# Replacing residues in a minibinder against a Nisaea sulfotransferase domain-containing protein

Target, a sulfotransferase domain-containing protein from Nisaea: MPKIIWLASYPKSGNTWMRAFLANYLLNTAEPVPIGDLRAFSLSDVRPRFYDEVFEGDVRKMTAEQSVRLRPDAQRCLAEAREHDHFVKTHSRQGMLNGTPLIERSVSAGAIYIVRNPFDIVPSYASHLGVEPDQAIDVMADPDHATVEADVQIMTALGRWDAHVESWMDDQSTLPVCLVRYEDLRAVPEQAFGRVIQTLGLPFDTNRLARAIRHCSFEELSRQEEEGGFSERPPHMERFFRAGRSGEGAEELSSLQRQRLVSEFGAVMRKLGYLER

Starting binder, 67 residues: MNENSMVKDGDEGVVSFFRRFVKRKKMLFKGEKFTEEQRKDFKEQYEDVKEEGEVEPKLKELFDKYF

The site has a hydrophobic region, including target L26, L27, V33, A40 and F41, which the binder's first helix covers. The binder's second helix faces target R39, R47 and R49, while its N-terminal loop runs past target H84, D85 and L200.

All structures and outcomes here are computed, and none has been tested experimentally. Each design is built from, and compared with, the best sequence so far, called the parent sequence. Replacements always refer to binder residues.

## 1. K8D, D11E and G53Y

Once K8D, D11E and G53Y are in the sequence, predicted affinity is far lower, and the binder has no reliable placement. In the parent sequence, K8 and G53 make backbone hydrogen bonds to target D85 and R39, and D11 forms a salt bridge with target R208. An aspartate near D85 could be repelled, and tyrosine may not suit a loop shaped around glycine, but the effects cannot be separated. None is kept.

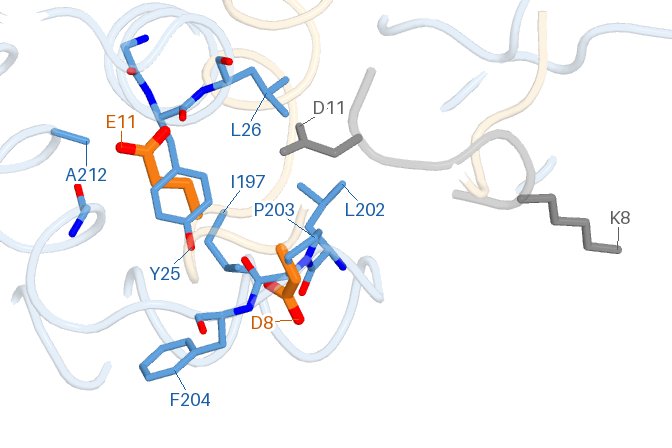
D11E and K8D are overlaid on the parent's pose near target L26, P203 and R208, with old side chains gray, new ones orange and target residues blue. Dashes in these pictures mark polar contacts in a single prediction; only those that persist from model to model count as bonds in the text.

## 2. F18D

It is through F18D that the binder is modified, and its predicted affinity falls steeply. F18, in the first helix, lies against target A23, L27, V33, D37, A40 and F41. With aspartate there, no convincing complex emerges. The likely cause is that a short, charged side chain gives up hydrophobic packing and brings a negative charge close to target D37. F18 stays.

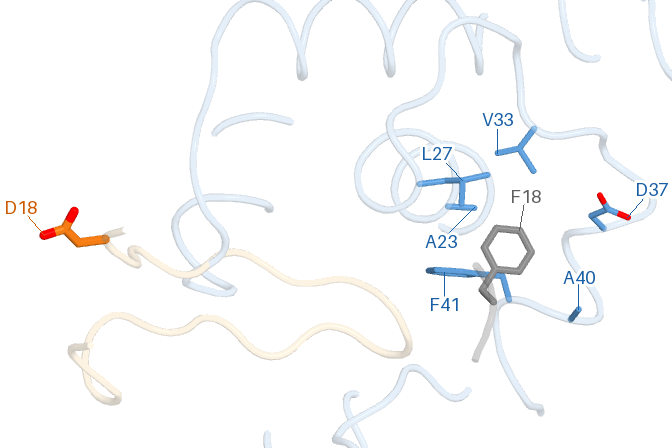
F18D is overlaid on the parent's pose among target L27, V33, D37 and F41.

## 3. V7F, V14N and D48W

The V7F, V14N and D48W variant shows poorer predicted binding. F7 keeps valine's contacts with target L200 and L202 and also reaches I5 and F87. N14 leaves target L26 and F87 for H86. W48 trades a salt bridge with target R49 for packing on L43, R49, F50 and A81, while binder E51 picks up a bridge to R49. The added aromatic contacts may not repay what is lost, and all the replacements are dropped.

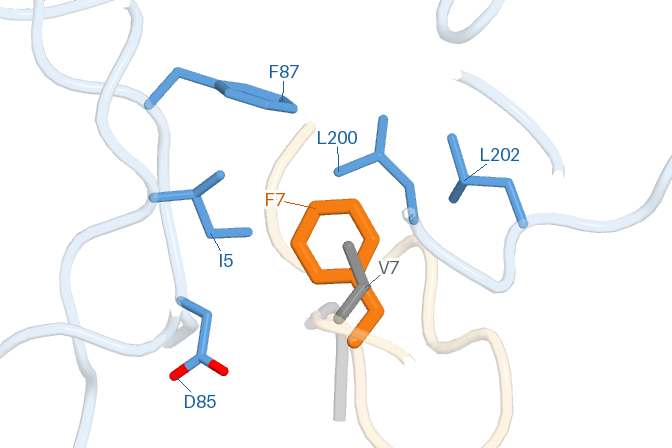
V7F is shown with target I5, F87, L200 and L202.

## 4. M6F

Introducing M6F into the binder leaves its predicted affinity about unchanged. In the N-terminal loop, M6 rests on target G110, A111, P176 and L200. Phenylalanine keeps these contacts and adds target V177, so this patch seems to accept either large hydrophobic side chain. With no clear gain, the parent sequence retains methionine.

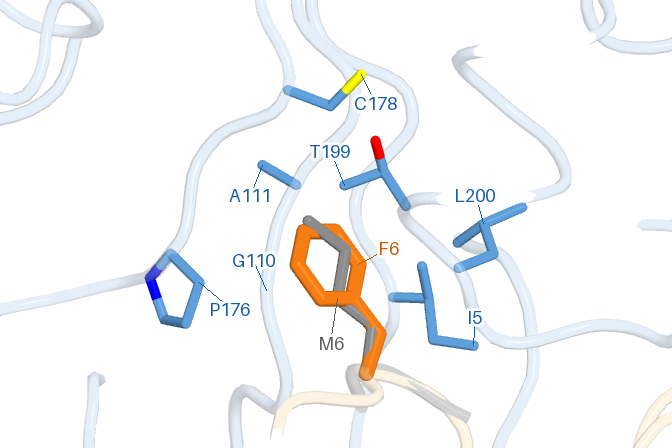
M6F is shown beside target G110, A111, P176 and L200.

## 5. K25R, D48V and E54D

Here is the call for K25R, D48V and E54D: predicted binding is sharply down, with no dependable pose. In the parent sequence, K25 pairs with target D37, D48 pairs with target R49, and the backbone of E54 hydrogen-bonds to target R39. Valine cannot make a salt bridge. The other replacements preserve charge but alter reach, so they could also contribute. The set is discarded.

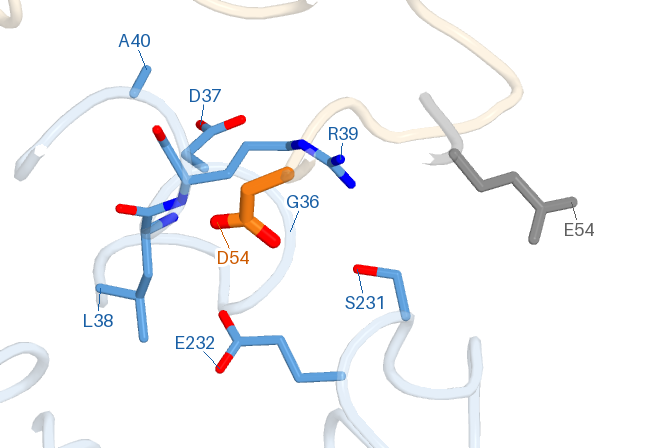
E54D is overlaid on the parent's pose near target D37, R39 and A40.

## 6. V22F

With V22F in place, binding is predicted to be weaker than for the parent sequence. Both side chains touch target L27 from the first helix, so the larger ring finds no new partner. Farther away, binder D9 loses its packing on target H84 and moves away from D85. The extra bulk may shift the binder slightly, though the contacts give no clear explanation. Valine remains.

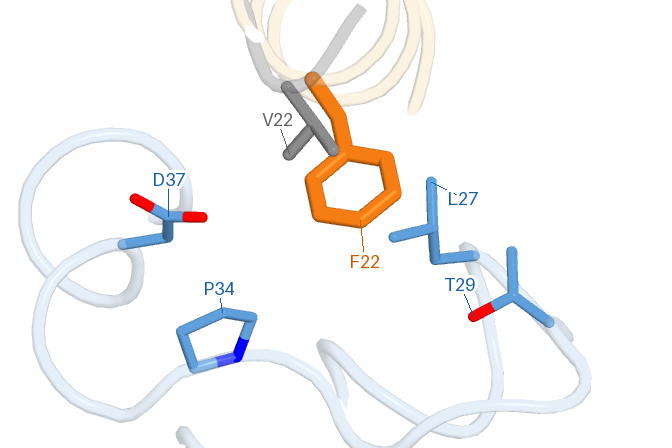
V22F is shown near target L27, T29 and P34.

## 7. E52V

Once E52V is in the sequence, computed affinity is much lower, and the binder's position becomes uncertain. From the second helix, E52 packs against target R39 and R47 and forms a salt bridge with R47. Glutamate offers these arginines both a flexible stalk and an opposite charge. Valine is short and neutral, which plausibly explains the loss. It is not adopted.

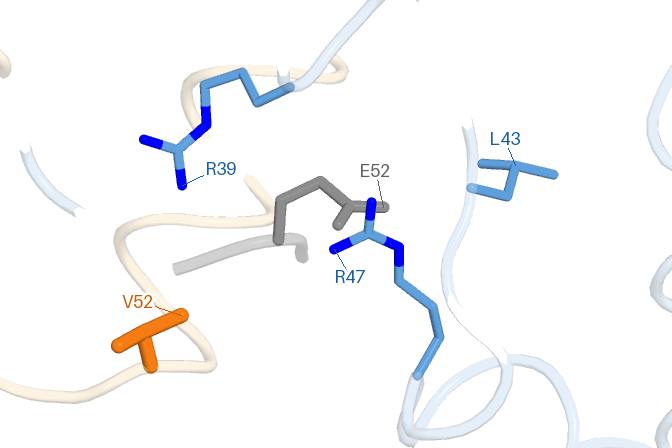
E52V is overlaid on the parent's pose beside target R39, L43 and R47.

## 8. D48R

It is through D48R that the binder is modified, and its modelled affinity falls. The salt bridge from D48 to target R49 gives way to neighboring positive charges. Binder E51 gains a bridge to R49, while binder D9 loses its hydrogen bond and packing with target H84. Repulsion between the arginines is a reasonable explanation, and the parent sequence keeps D48.

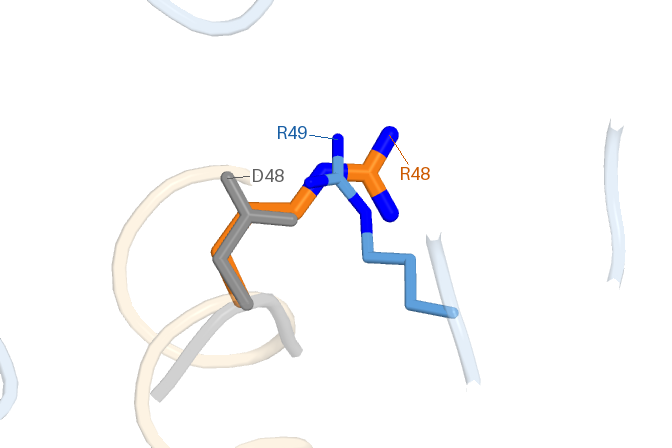
D48R is shown with target R49.

## 9. F18L

The F18L variant shows far poorer predicted binding, without a trustworthy pose. Leucine is hydrophobic, but it is smaller than phenylalanine and has no flat ring to lay among target A23, L27, V33 and F41. Together with design 2, this suggests that the pocket depends on size and shape as well as hydrophobicity. F18 is retained.

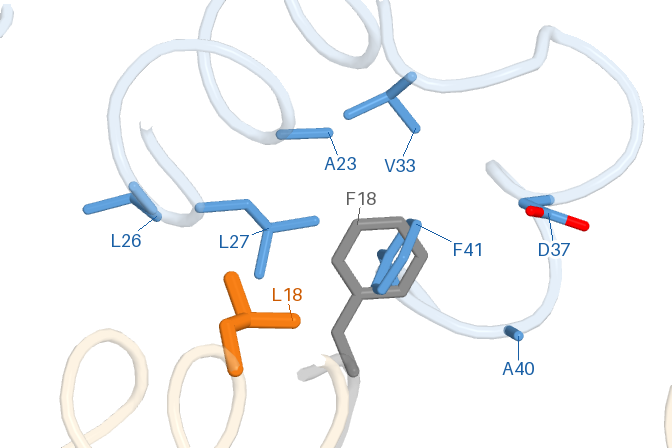
F18L is shown among target A23, L27, V33 and F41.

## 10. M6E, V22H and E54Q

Introducing M6E, V22H and E54Q into the binder greatly decreases its predicted affinity, and no settled complex results. M6E puts a charge where methionine meets target P176 and L200. V22H offers a polar ring to target L27, and E54Q removes a negative charge near target R39. Any of these could be costly, and none is carried forward.

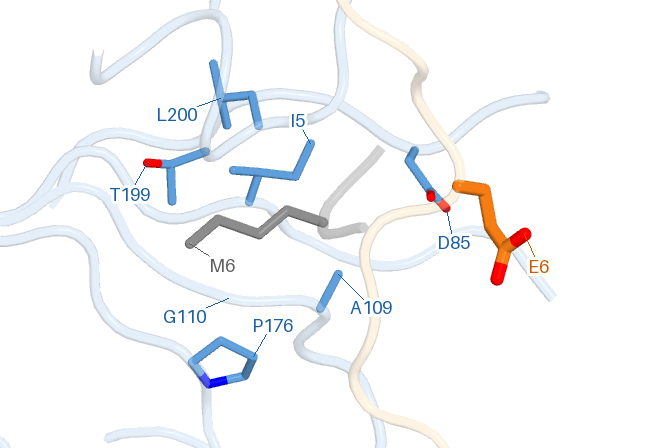
M6E is overlaid on the parent's pose near target G110, P176 and L200.

## 11. E52W

Here is the call for E52W: predicted binding is far down, and the placement is again unreliable. Tryptophan can stack against arginine, but it cannot reproduce glutamate's salt bridge with target R47. Since small valine and large tryptophan fare similarly, the missing negative charge is the simplest shared explanation. E52 stays.

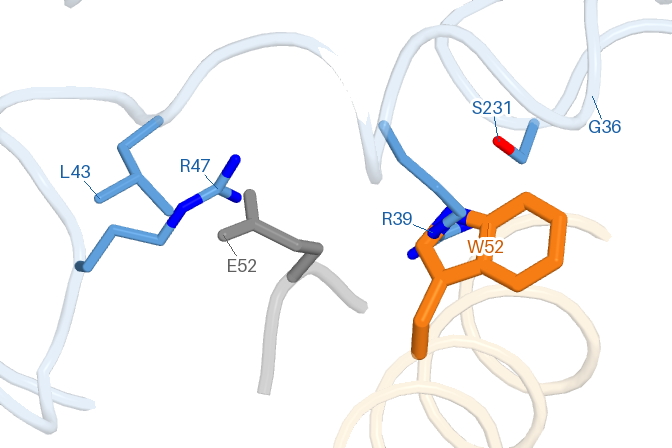
E52W is overlaid on the parent's pose beside target R39, L43 and R47.

## 12. F18Y, D48R and V55I

With F18Y, D48R and V55I in place, binding is expected to be much weaker than for the parent sequence, and no credible pose appears. F18Y adds a hydroxyl in the hydrophobic pocket, while V55I enlarges a loop residue that only grazes target R39. D48R is already unfavorable alone, but less severely, so the other replacements probably add to the damage. All are set aside.

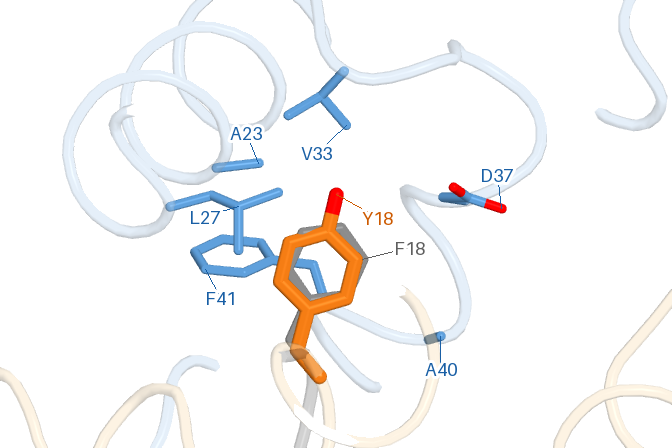
F18Y is shown among target L27, V33, D37 and F41.

## 13. S5V, V22I and E51R

Once S5V, V22I and E51R are in the sequence, predicted affinity is far lower, with no well-defined placement. In the parent sequence, S5 only brushes target L200 and G201, V22 touches target L27, and E51 packs on target R49 and hydrogen-bonds to its backbone. Reversing the charge beside R49 is a suspect, but this design cannot single it out. The parent sequence stands.

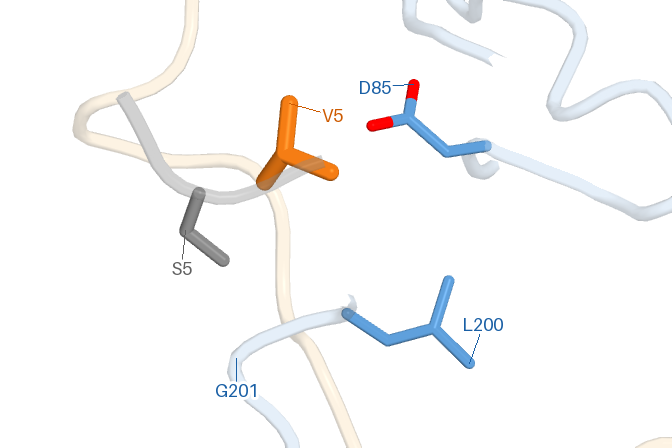
S5V is overlaid on the parent's pose near target D85, L200 and G201.

## 14. K8R, F18Y and E51R

It is through K8R, F18Y and E51R that the binder is modified, and its predicted affinity falls. R8 replaces a backbone hydrogen bond to target D85 with a salt bridge, and also bonds to the backbone of target M1. Y18 keeps phenylalanine's partners. R51 bridges to target D52 but sits beside the like charge of target R49.

The complex holds its shape, so neither F18Y nor E51R necessarily destroys the pose. Burying a hydroxyl or crowding positive charges may outweigh the new salt bridges. Nothing is kept.

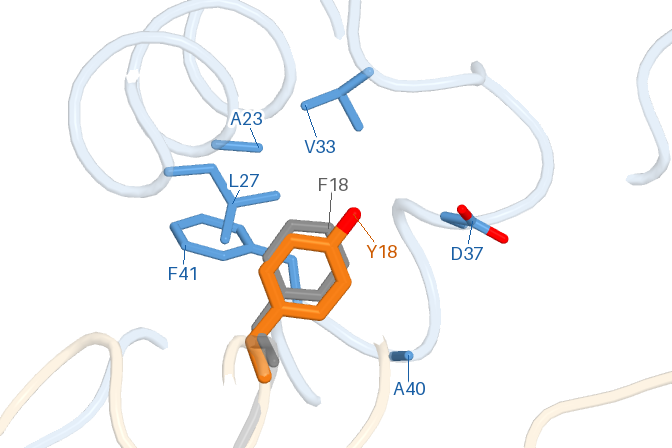
F18Y is shown with target A23, L27, A40 and F41.

## 15. D11E

The D11E variant shows better predicted binding. At the start of the first helix, glutamate packs on target P203 and bridges to target R208, just as aspartate does. Elsewhere, binder D48 gains packing on target R49, while binder D9 loses packing on target H84. The extra methylene may allow a more comfortable salt bridge, although the contacts do not establish this.

The loss in design 1 therefore probably involves K8D, G53Y or both. D11E enters the parent sequence.

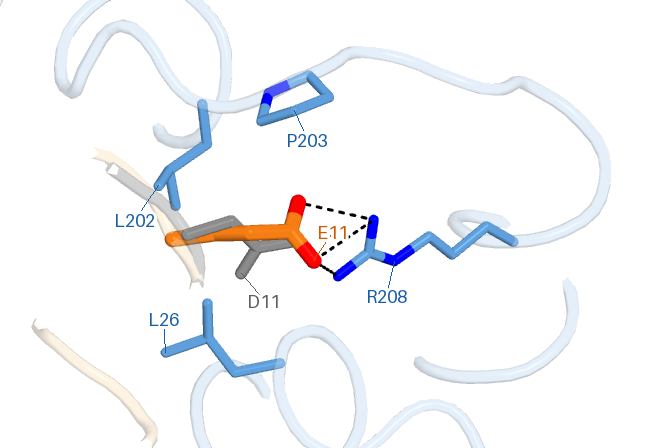
D11E is shown with target L26, L202, P203 and R208.

## 16. R24Y, E47K and E51A

Introducing R24Y, E47K and E51A into the binder increases its predicted affinity over the D11E parent sequence. Positions 24 and 47 make no lasting target contact before or after. A51 packs on target R49, which E51 only skims in this parent. Binder D9 regains packing on target H84, and binder F21 now touches target D37. Alanine may fit more closely or steady the helix, but the credit belongs to the set, which is carried forward.

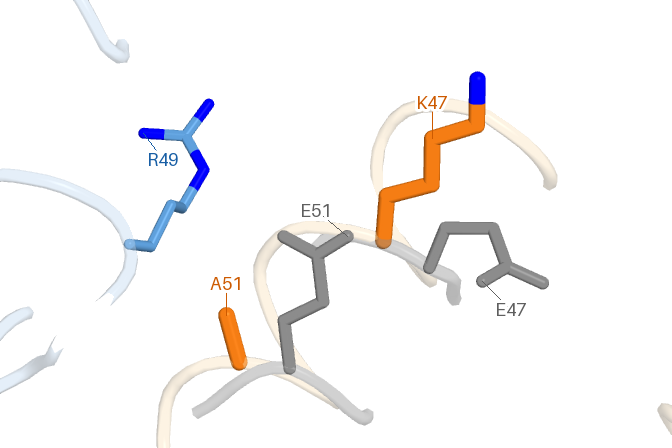
E51A and E47K are shown with target R49.

## What this target wants from a binder

The best design overall combines D11E, R24Y, E47K and E51A. It has a confidently modelled interface and is predicted to bind far better than the starting binder.

Final binder: MNENSMVKDGEEGVVSFFRRFVKYKKMLFKGEKFTEEQRKDFKEQYKDVKAEGEVEPKLKELFDKYF

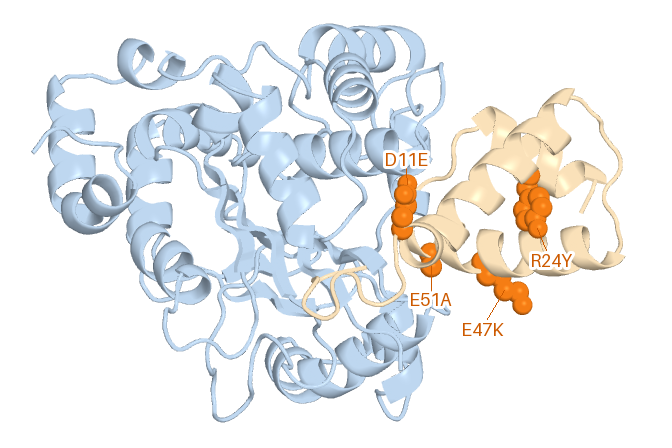
The whole final complex is shown with the target pale blue, the binder pale orange and the side chains that differ from the start as orange spheres.

The predictions favor a hydrophobic first-helix face centered on binder F18, in the pocket around target L27, V33 and F41. Binder V14, V15, F21 and V22 surround it, with valine preferred over phenylalanine at 22. In the binder's N-terminal loop, methionine or phenylalanine suits position 6, and V7 adds packing and a backbone hydrogen bond at target L200.

Around this core, the predictions favor acids facing the target's arginines: binder E52 at R47, D48 at R49 and E11 at R208, where glutamate does better than aspartate. Binder K25 pairs with target D37, though it is never tested alone. Alanine is compatible with position 51, as part of the improving set.

The predictions argue against losing the ring at binder position 18, removing the charge at 52 or placing arginine opposite target R49. They also give little reason to add bulk simply to gain contacts.